Engineer: The site on this YlxR domain-containing protein from Mycobacteriales is crowded with arginines, whose long, flexible side chains end in a positive charge. How does a small binder get a grip on such a surface?

The target sequence is: MIQRETSASVPGRTDEPQGPVRTCVGCRRRELAAELLRVVAERDGNGDCVVTVDSAGNLPGRGAWLHLDQQCLDSAIRRRAFTRALRITGPPDTSAVVEFFVVELEDGKGRADPATEQVAKNMSTP

The starting minibinder, with 66 residues, is: PYDDPELLSDRNLLDNVEQLYIIIQGIRDEKRQQSGQAAAELEAEAREWRRIYDRYRRVWLRRRAA

Structure prediction before any mutation:
Amino acid sequence: MIQRETSASVPGRTDEPQGPVRTCVGCRRRELAAELLRVVAERDGNGDCVVTVDSAGNLPGRGAWLHLDQQCLDSAIRRRAFTRALRITGPPDTSAVVEFFVVELEDGKGRADPATEQVAKNMSTP
Amino acid sequence: PYDDPELLSDRNLLDNVEQLYIIIQGIRDEKRQQSGQAAAELEAEAREWRRIYDRYRRVWLRRRAA
């Protein structure tokens, strides 16, 4: 098991760089962007807007972010959050995002987003 | 932890204030195309987002004044 060494950021410290933080459009809470899925709006050949998954975080344009959590996706679709956050005119095609969630959640790898990814460091014997 | 705007860096605070503003304006743009109950529901949703936005914006403005 690889454990990541963590510089424990104590709340209230402002002298350390903070990674990008974004608001999840599903649940409205803040989260590190690295823990969220970014999506962008693109146009198809008919001029209709399609919501596209940006796994690498490098596609140009305005982004929207959401947790990889079915409840967040469902809420975002029900409330048309992609339309609003991406400034889309008309109803967007969200099928690519829905399919991405099916694949990712069906894999069932408890990536352990909560994973115990902390570094085992070594520990001194007592 | 990021739901406390006092704990965000200046860059993250600004980015989130801007993100929230865009969402709110999108809802209000949509509301202009509606009437009656649909418009009322959109205004209620805008109000939910605005409560978050006002908390974050207040901290951001204070930091800019410092």

Analyst: Every structure and outcome here is a computational prediction, and none comes from an assay. The binder meets the target with an opening loop and two helices. Each step mutates the baseline, meaning the best binder so far.

Engineer: What happens with N to E at position 12, I to D at 27 and I to L at 52?

Analyst: Binder N12, in the first helix, hydrogen-bonds to target Q18 and the backbone of G19 and V21. The isoleucines rest on target R84 and R28, respectively. The step is predicted to be severely damaging, leaving no reliable pose. Glutamate cannot donate hydrogen bonds as asparagine does, which may contribute.

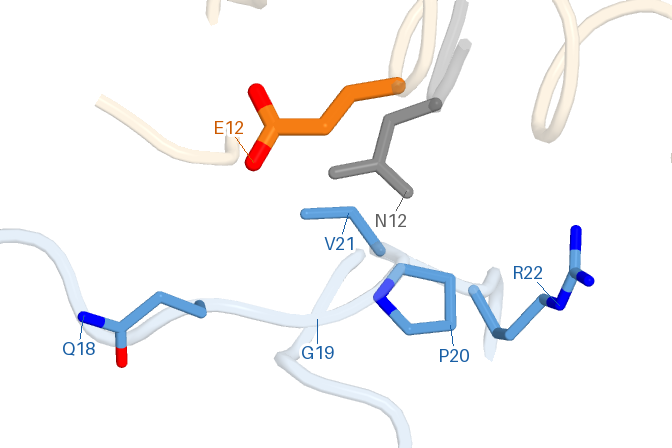
N to E at position 12 near target Q18, G19 and V21, with the old side chain gray, the new one orange and target residues blue. Here and below, any dashes link polar atoms that lie close in one sampled model; some don't hold up in repeat predictions, and the text doesn't count them.

Engineer: And D to Q at position 3, I to D at 22 and Y to F at 56?

Analyst: In the binder's loop, D3 forms salt bridges with target R29 and R30. Binder I22 lies against target R62 and R87, and binder Y56, in the second helix, hydrogen-bonds to target R30. This combination is predicted to be advantageous and becomes the baseline. The new aspartate forms salt bridges with both its arginines, while glutamine hydrogen-bonds to target R30 and phenylalanine still leans on it. The new charge pairing plausibly helps, though no mutation is isolated.

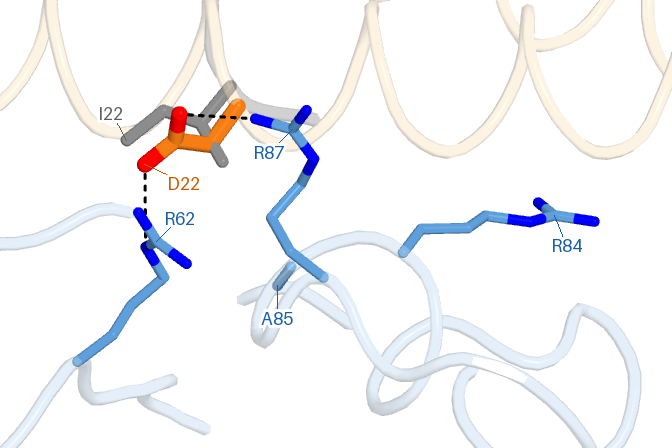
I to D at position 22, with target R62 and R87.

Engineer: What about I to T at position 23, E to Q at 48 and R to L at 55?

Analyst: Binder I23 touches target A85, binder E48 pairs with target R28, and binder R55 has no steady partner. These mutations are predicted to be very damaging. The binder sits differently, with threonine against target R28 and neither other newcomer holding a contact. Losing the salt bridge may help unseat the second helix.

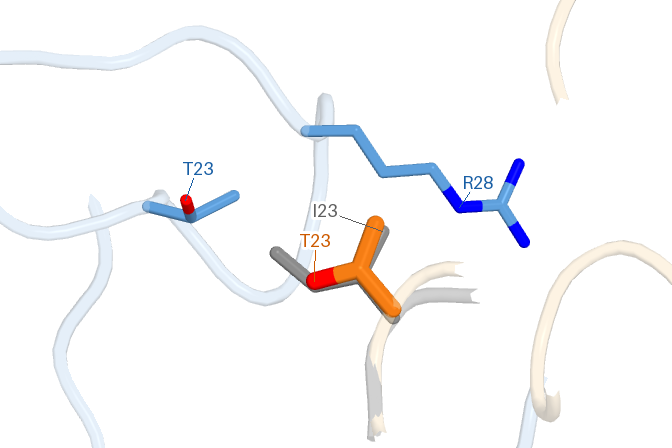
I to T at position 23 near target T23 and R28, with the old binder laid onto the new pose.

Engineer: Take L to V at position 8, N to E at 16 and I to L at 27.

Analyst: Binder L8 and I27 cover target V21 and R84, and binder N16 hydrogen-bonds to the target backbone at V21 and T23. The result is predicted to be highly damaging, with no dependable placement. Glutamate probably cannot reproduce the amide's backbone bonds.

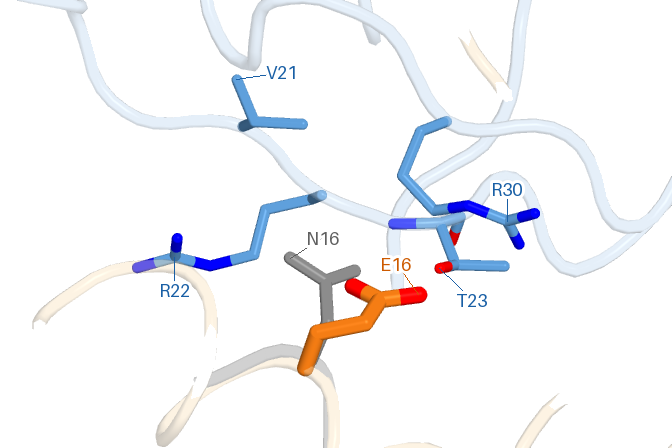
N to E at position 16, overlaid on the baseline pose beside target V21 and T23.

Engineer: How about N to V at position 12, Q to D at 25 and L to Q at 42?

Analyst: Binder N12 bonds to the target backbone, whereas binder Q25 only grazes target R87, and binder L42 grazes target R80 and R84. The step is predicted to be severely damaging. No convincing complex forms, perhaps because valine's side chain cannot hydrogen-bond.

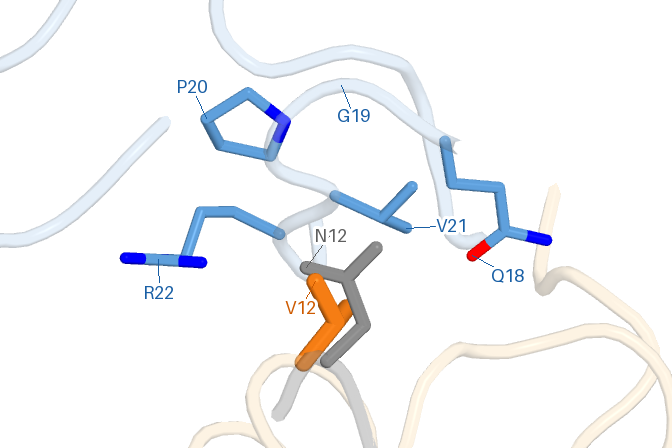
N to V at position 12, overlaid on the baseline pose beside target G19 and V21.

Engineer: What of L to M at position 8, I to A at 27 and E to A at 45?

Analyst: The first two touch target V21 and R84, while binder E45, in the second helix, forms salt bridges with target R79 and R84. Together the mutations are predicted to be very damaging, and the pose becomes uncertain. The alanines likely remove both packing and charge pairing around target R84.

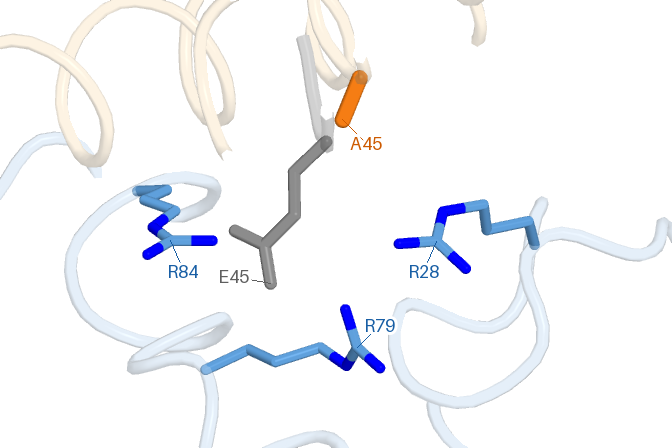
E to A at position 45, overlaid on the baseline pose beside target R79 and R84.

Engineer: Consider Q to E at position 25, E to K at 45 and E to W at 48.

Analyst: The glutamine skims target R87, and the glutamates pair with target R79, R84 and R28. This set is predicted to be strongly damaging, without a trustworthy pose. Removing both acids and putting lysine among arginines probably trades attraction for repulsion.

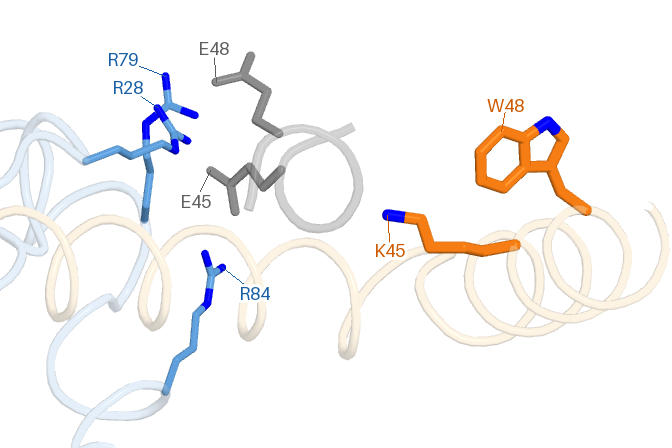
E to K at position 45 and E to W at 48, overlaid on the baseline pose beside target R28, R79 and R84.

Engineer: And Y to K at position 2, L to Y at 8 and D to Q at 29?

Analyst: Binder Y2 lies across target V21, R30 and L32, binder L8 shares that valine, and binder D29 brushes target R87. The change is predicted to be very damaging. Lysine gains a salt bridge to target E31 but gives up the ring's packing. The new tyrosine reaches target P17 and V21, yet binder L7, S9 and N12 lose their bonds to target Q18. The added charge pair apparently cannot repay a disturbed loop.

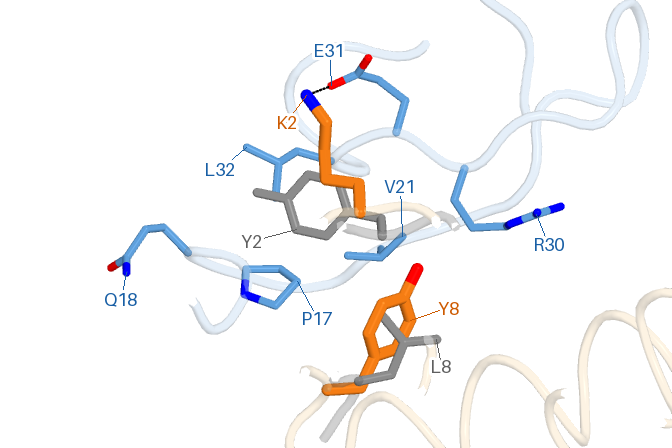
Y to K at position 2 and L to Y at 8, with target P17, V21 and E31.

Engineer: What follows from S to E at position 9, Q to R at 19 and E to R at 48?

Analyst: Binder S9 bonds through its backbone to target Q18, binder Q19 bonds to the backbone of target T23, and binder E48 pairs with target R28. Replacing them is predicted to be severely damaging. No clear pose emerges, plausibly because the target's arginines repel the added ones.

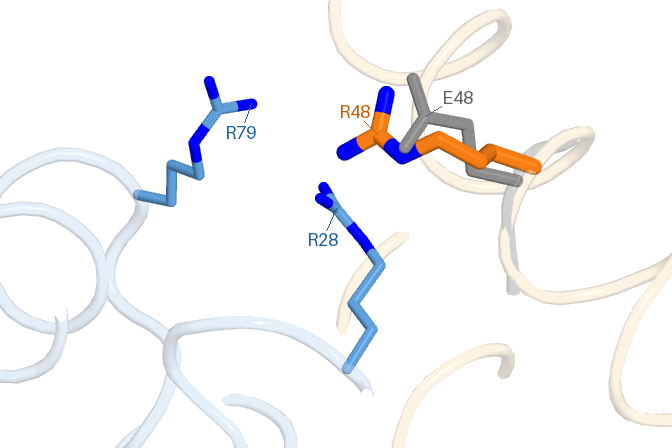
E to R at position 48, overlaid on the baseline pose beside target R28 and R79.

Engineer: Take D to E at position 22, E to Q at 30 and E to K at 45.

Analyst: All three form salt bridges, respectively with target R62 and R87, R80 and R84, and R79 and R84. The step is predicted to be highly damaging and leaves the placement unresolved. Lost and reversed charges are likelier causes than the longer acid at 22, though their effects cannot be separated.

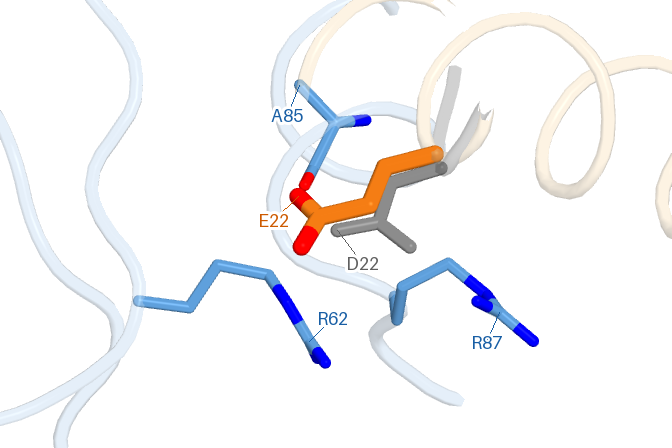
D to E at position 22, overlaid on the baseline pose beside target R62 and R87.

Engineer: How do L to K at position 7, L to F at 8 and Q to V at 25 fare?

Analyst: Binder L7 bonds through its backbone to target Q18, and the others touch target V21 and, faintly, R87. The mutations are predicted to be strongly damaging. Phenylalanine reaches target V21 and R30 and valine meets target R87, but lysine loses the backbone bond, as does binder N16 with target T23. Those bonds may matter more than the extra packing.

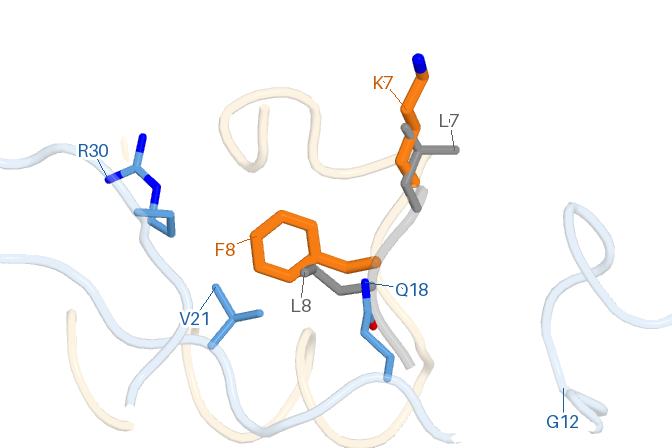
L to F at position 8 and L to K at 7, with target Q18, V21 and R30.

Engineer: What about L to V at position 8, N to G at 12 and E to Y at 45?

Analyst: The first two hold target V21 by packing and hydrogen bonding, and the glutamate pairs with target R79 and R84. This is predicted to be very damaging, with no credible pose. Two separate anchors probably weaken at once.

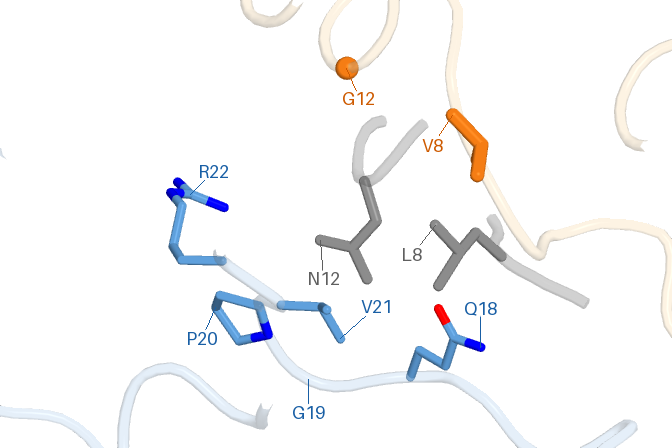
N to G at position 12 and L to V at 8, overlaid on the baseline pose beside target Q18 and V21.

Engineer: And L to T at position 8, I to E at 23 and W to D at 49?

Analyst: Binder L8 and I23 touch target V21 and A85, while binder W49 spreads over target T23, V25 and R28. The step is predicted to be severely damaging, and the binder finds no settled position. Even on this positive target, polar and acidic residues seem poor substitutes for hydrophobic packing at these positions taken together.

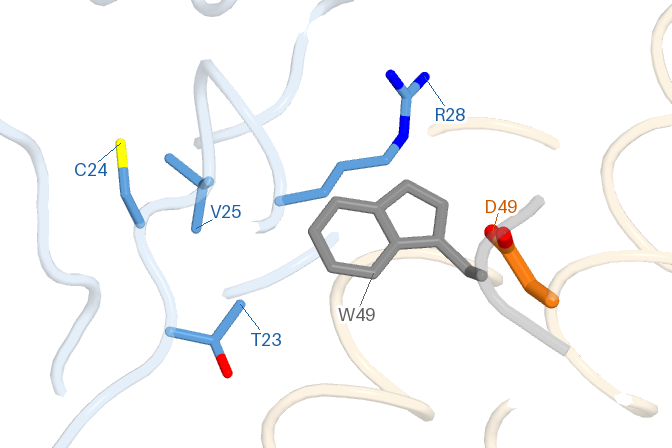
W to D at position 49, overlaid on the baseline pose beside target T23, V25 and R28.

Engineer: Consider N to S at position 12, L to Y at 20 and G to S at 26.

Analyst: Binder N12 bonds to target Q18, G19 and V21. Binder L20 hardly reaches target T23, and binder G26 grazes target R84 and R87. The trio is predicted to be advantageous and joins the baseline. Binder S12 keeps the bond to target V21's backbone and adds one to target D15. Tyrosine hydrogen-bonds to target T23 and R30, and binder S26 meets target R84. The binder's loop trades target Q18 for T14 and D15. Serine may suit position 12 because, like asparagine, it offers a side-chain donor that glutamate, valine and glycine lack, though the gain could come from its companions.

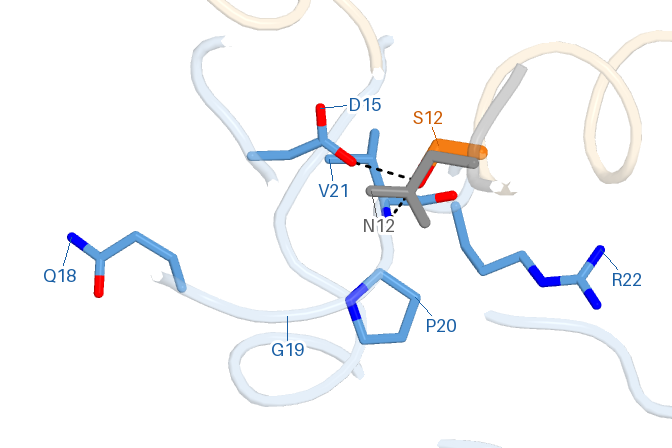
N to S at position 12, with target D15, Q18 and V21.

Engineer: What happens with Q to L at position 19, I to L at 27 and I to L at 52?

Analyst: Binder Q19 now only skims a patch including target T23, V25 and A85, and the isoleucines rest on target R84 and R28. The step is predicted to be advantageous, so all three enter the baseline. The pose shifts, binder L19 settles against that patch, and binder S9 bonds to target E16 instead of D15. The other leucines keep their partners. A better hydrophobic fit at 19 is a reasonable but unisolated explanation.

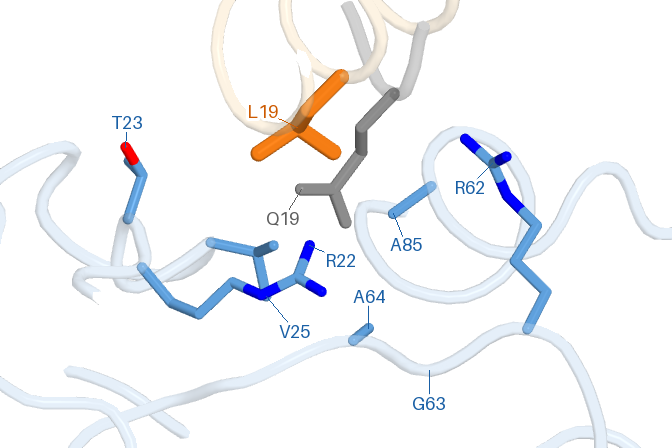
Q to L at position 19, with target T23, V25 and A85.

Engineer: And Y to L at position 20, L to Q at 27 and E to A at 45?

Analyst: The tyrosine bonds to target T23 and R30, the leucine lies on target R84, and the glutamate pairs with target R79. Changing them is predicted to be highly damaging. No reliable pose remains, presumably because hydrogen bonds, packing and a salt bridge suffer together.

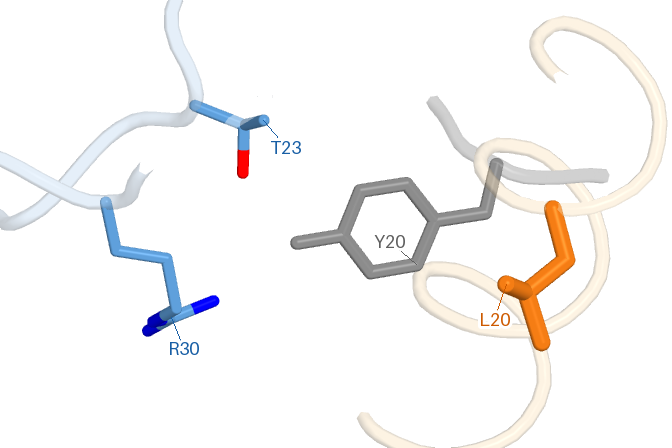
Y to L at position 20, overlaid on the baseline pose beside target T23 and R30.

Engineer: Which design comes out best?

Analyst: The baseline carrying Q3, S12, L19, Y20, D22, S26, L27, L52 and F56 is predicted to be far better than the start, with a confidently modelled interface.

Its sequence is: PYQDPELLSDRSLLDNVELYYDIIQSLRDEKRQQSGQAAAELEAEAREWRRLYDRFRRVWLRRRAA

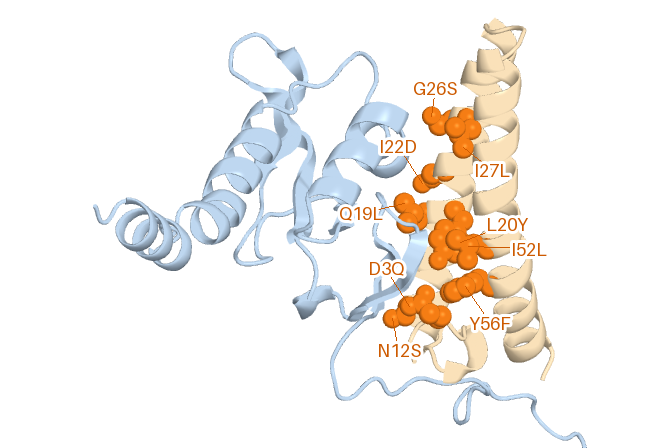
The whole final complex, with the target pale blue, the binder pale orange and side chains that differ from the start as orange spheres.

Engineer: What does this target want from a binder?

Analyst: Since the mutations come in groups, single-position preferences are inferences. The predictions favor acids facing arginines: binder D22 at target R62 and R87, binder E30 at target R80 and R84, binder E45 at target R79, and binder E48 beside target R28. They favor small hydrogen-bond donors at binder positions 12 and 16, against the target strand from V21 to T23, with tyrosine at 20. For packing, they favor binder Y2 and L8 on target V21, binder L19 and W49 around target T23, and leucine or isoleucine at 27. They disfavor positive charges facing the arginines, disturbing the opening loop's packing, and adding acids at the expense of backbone hydrogen bonds or the tryptophan's broad contact.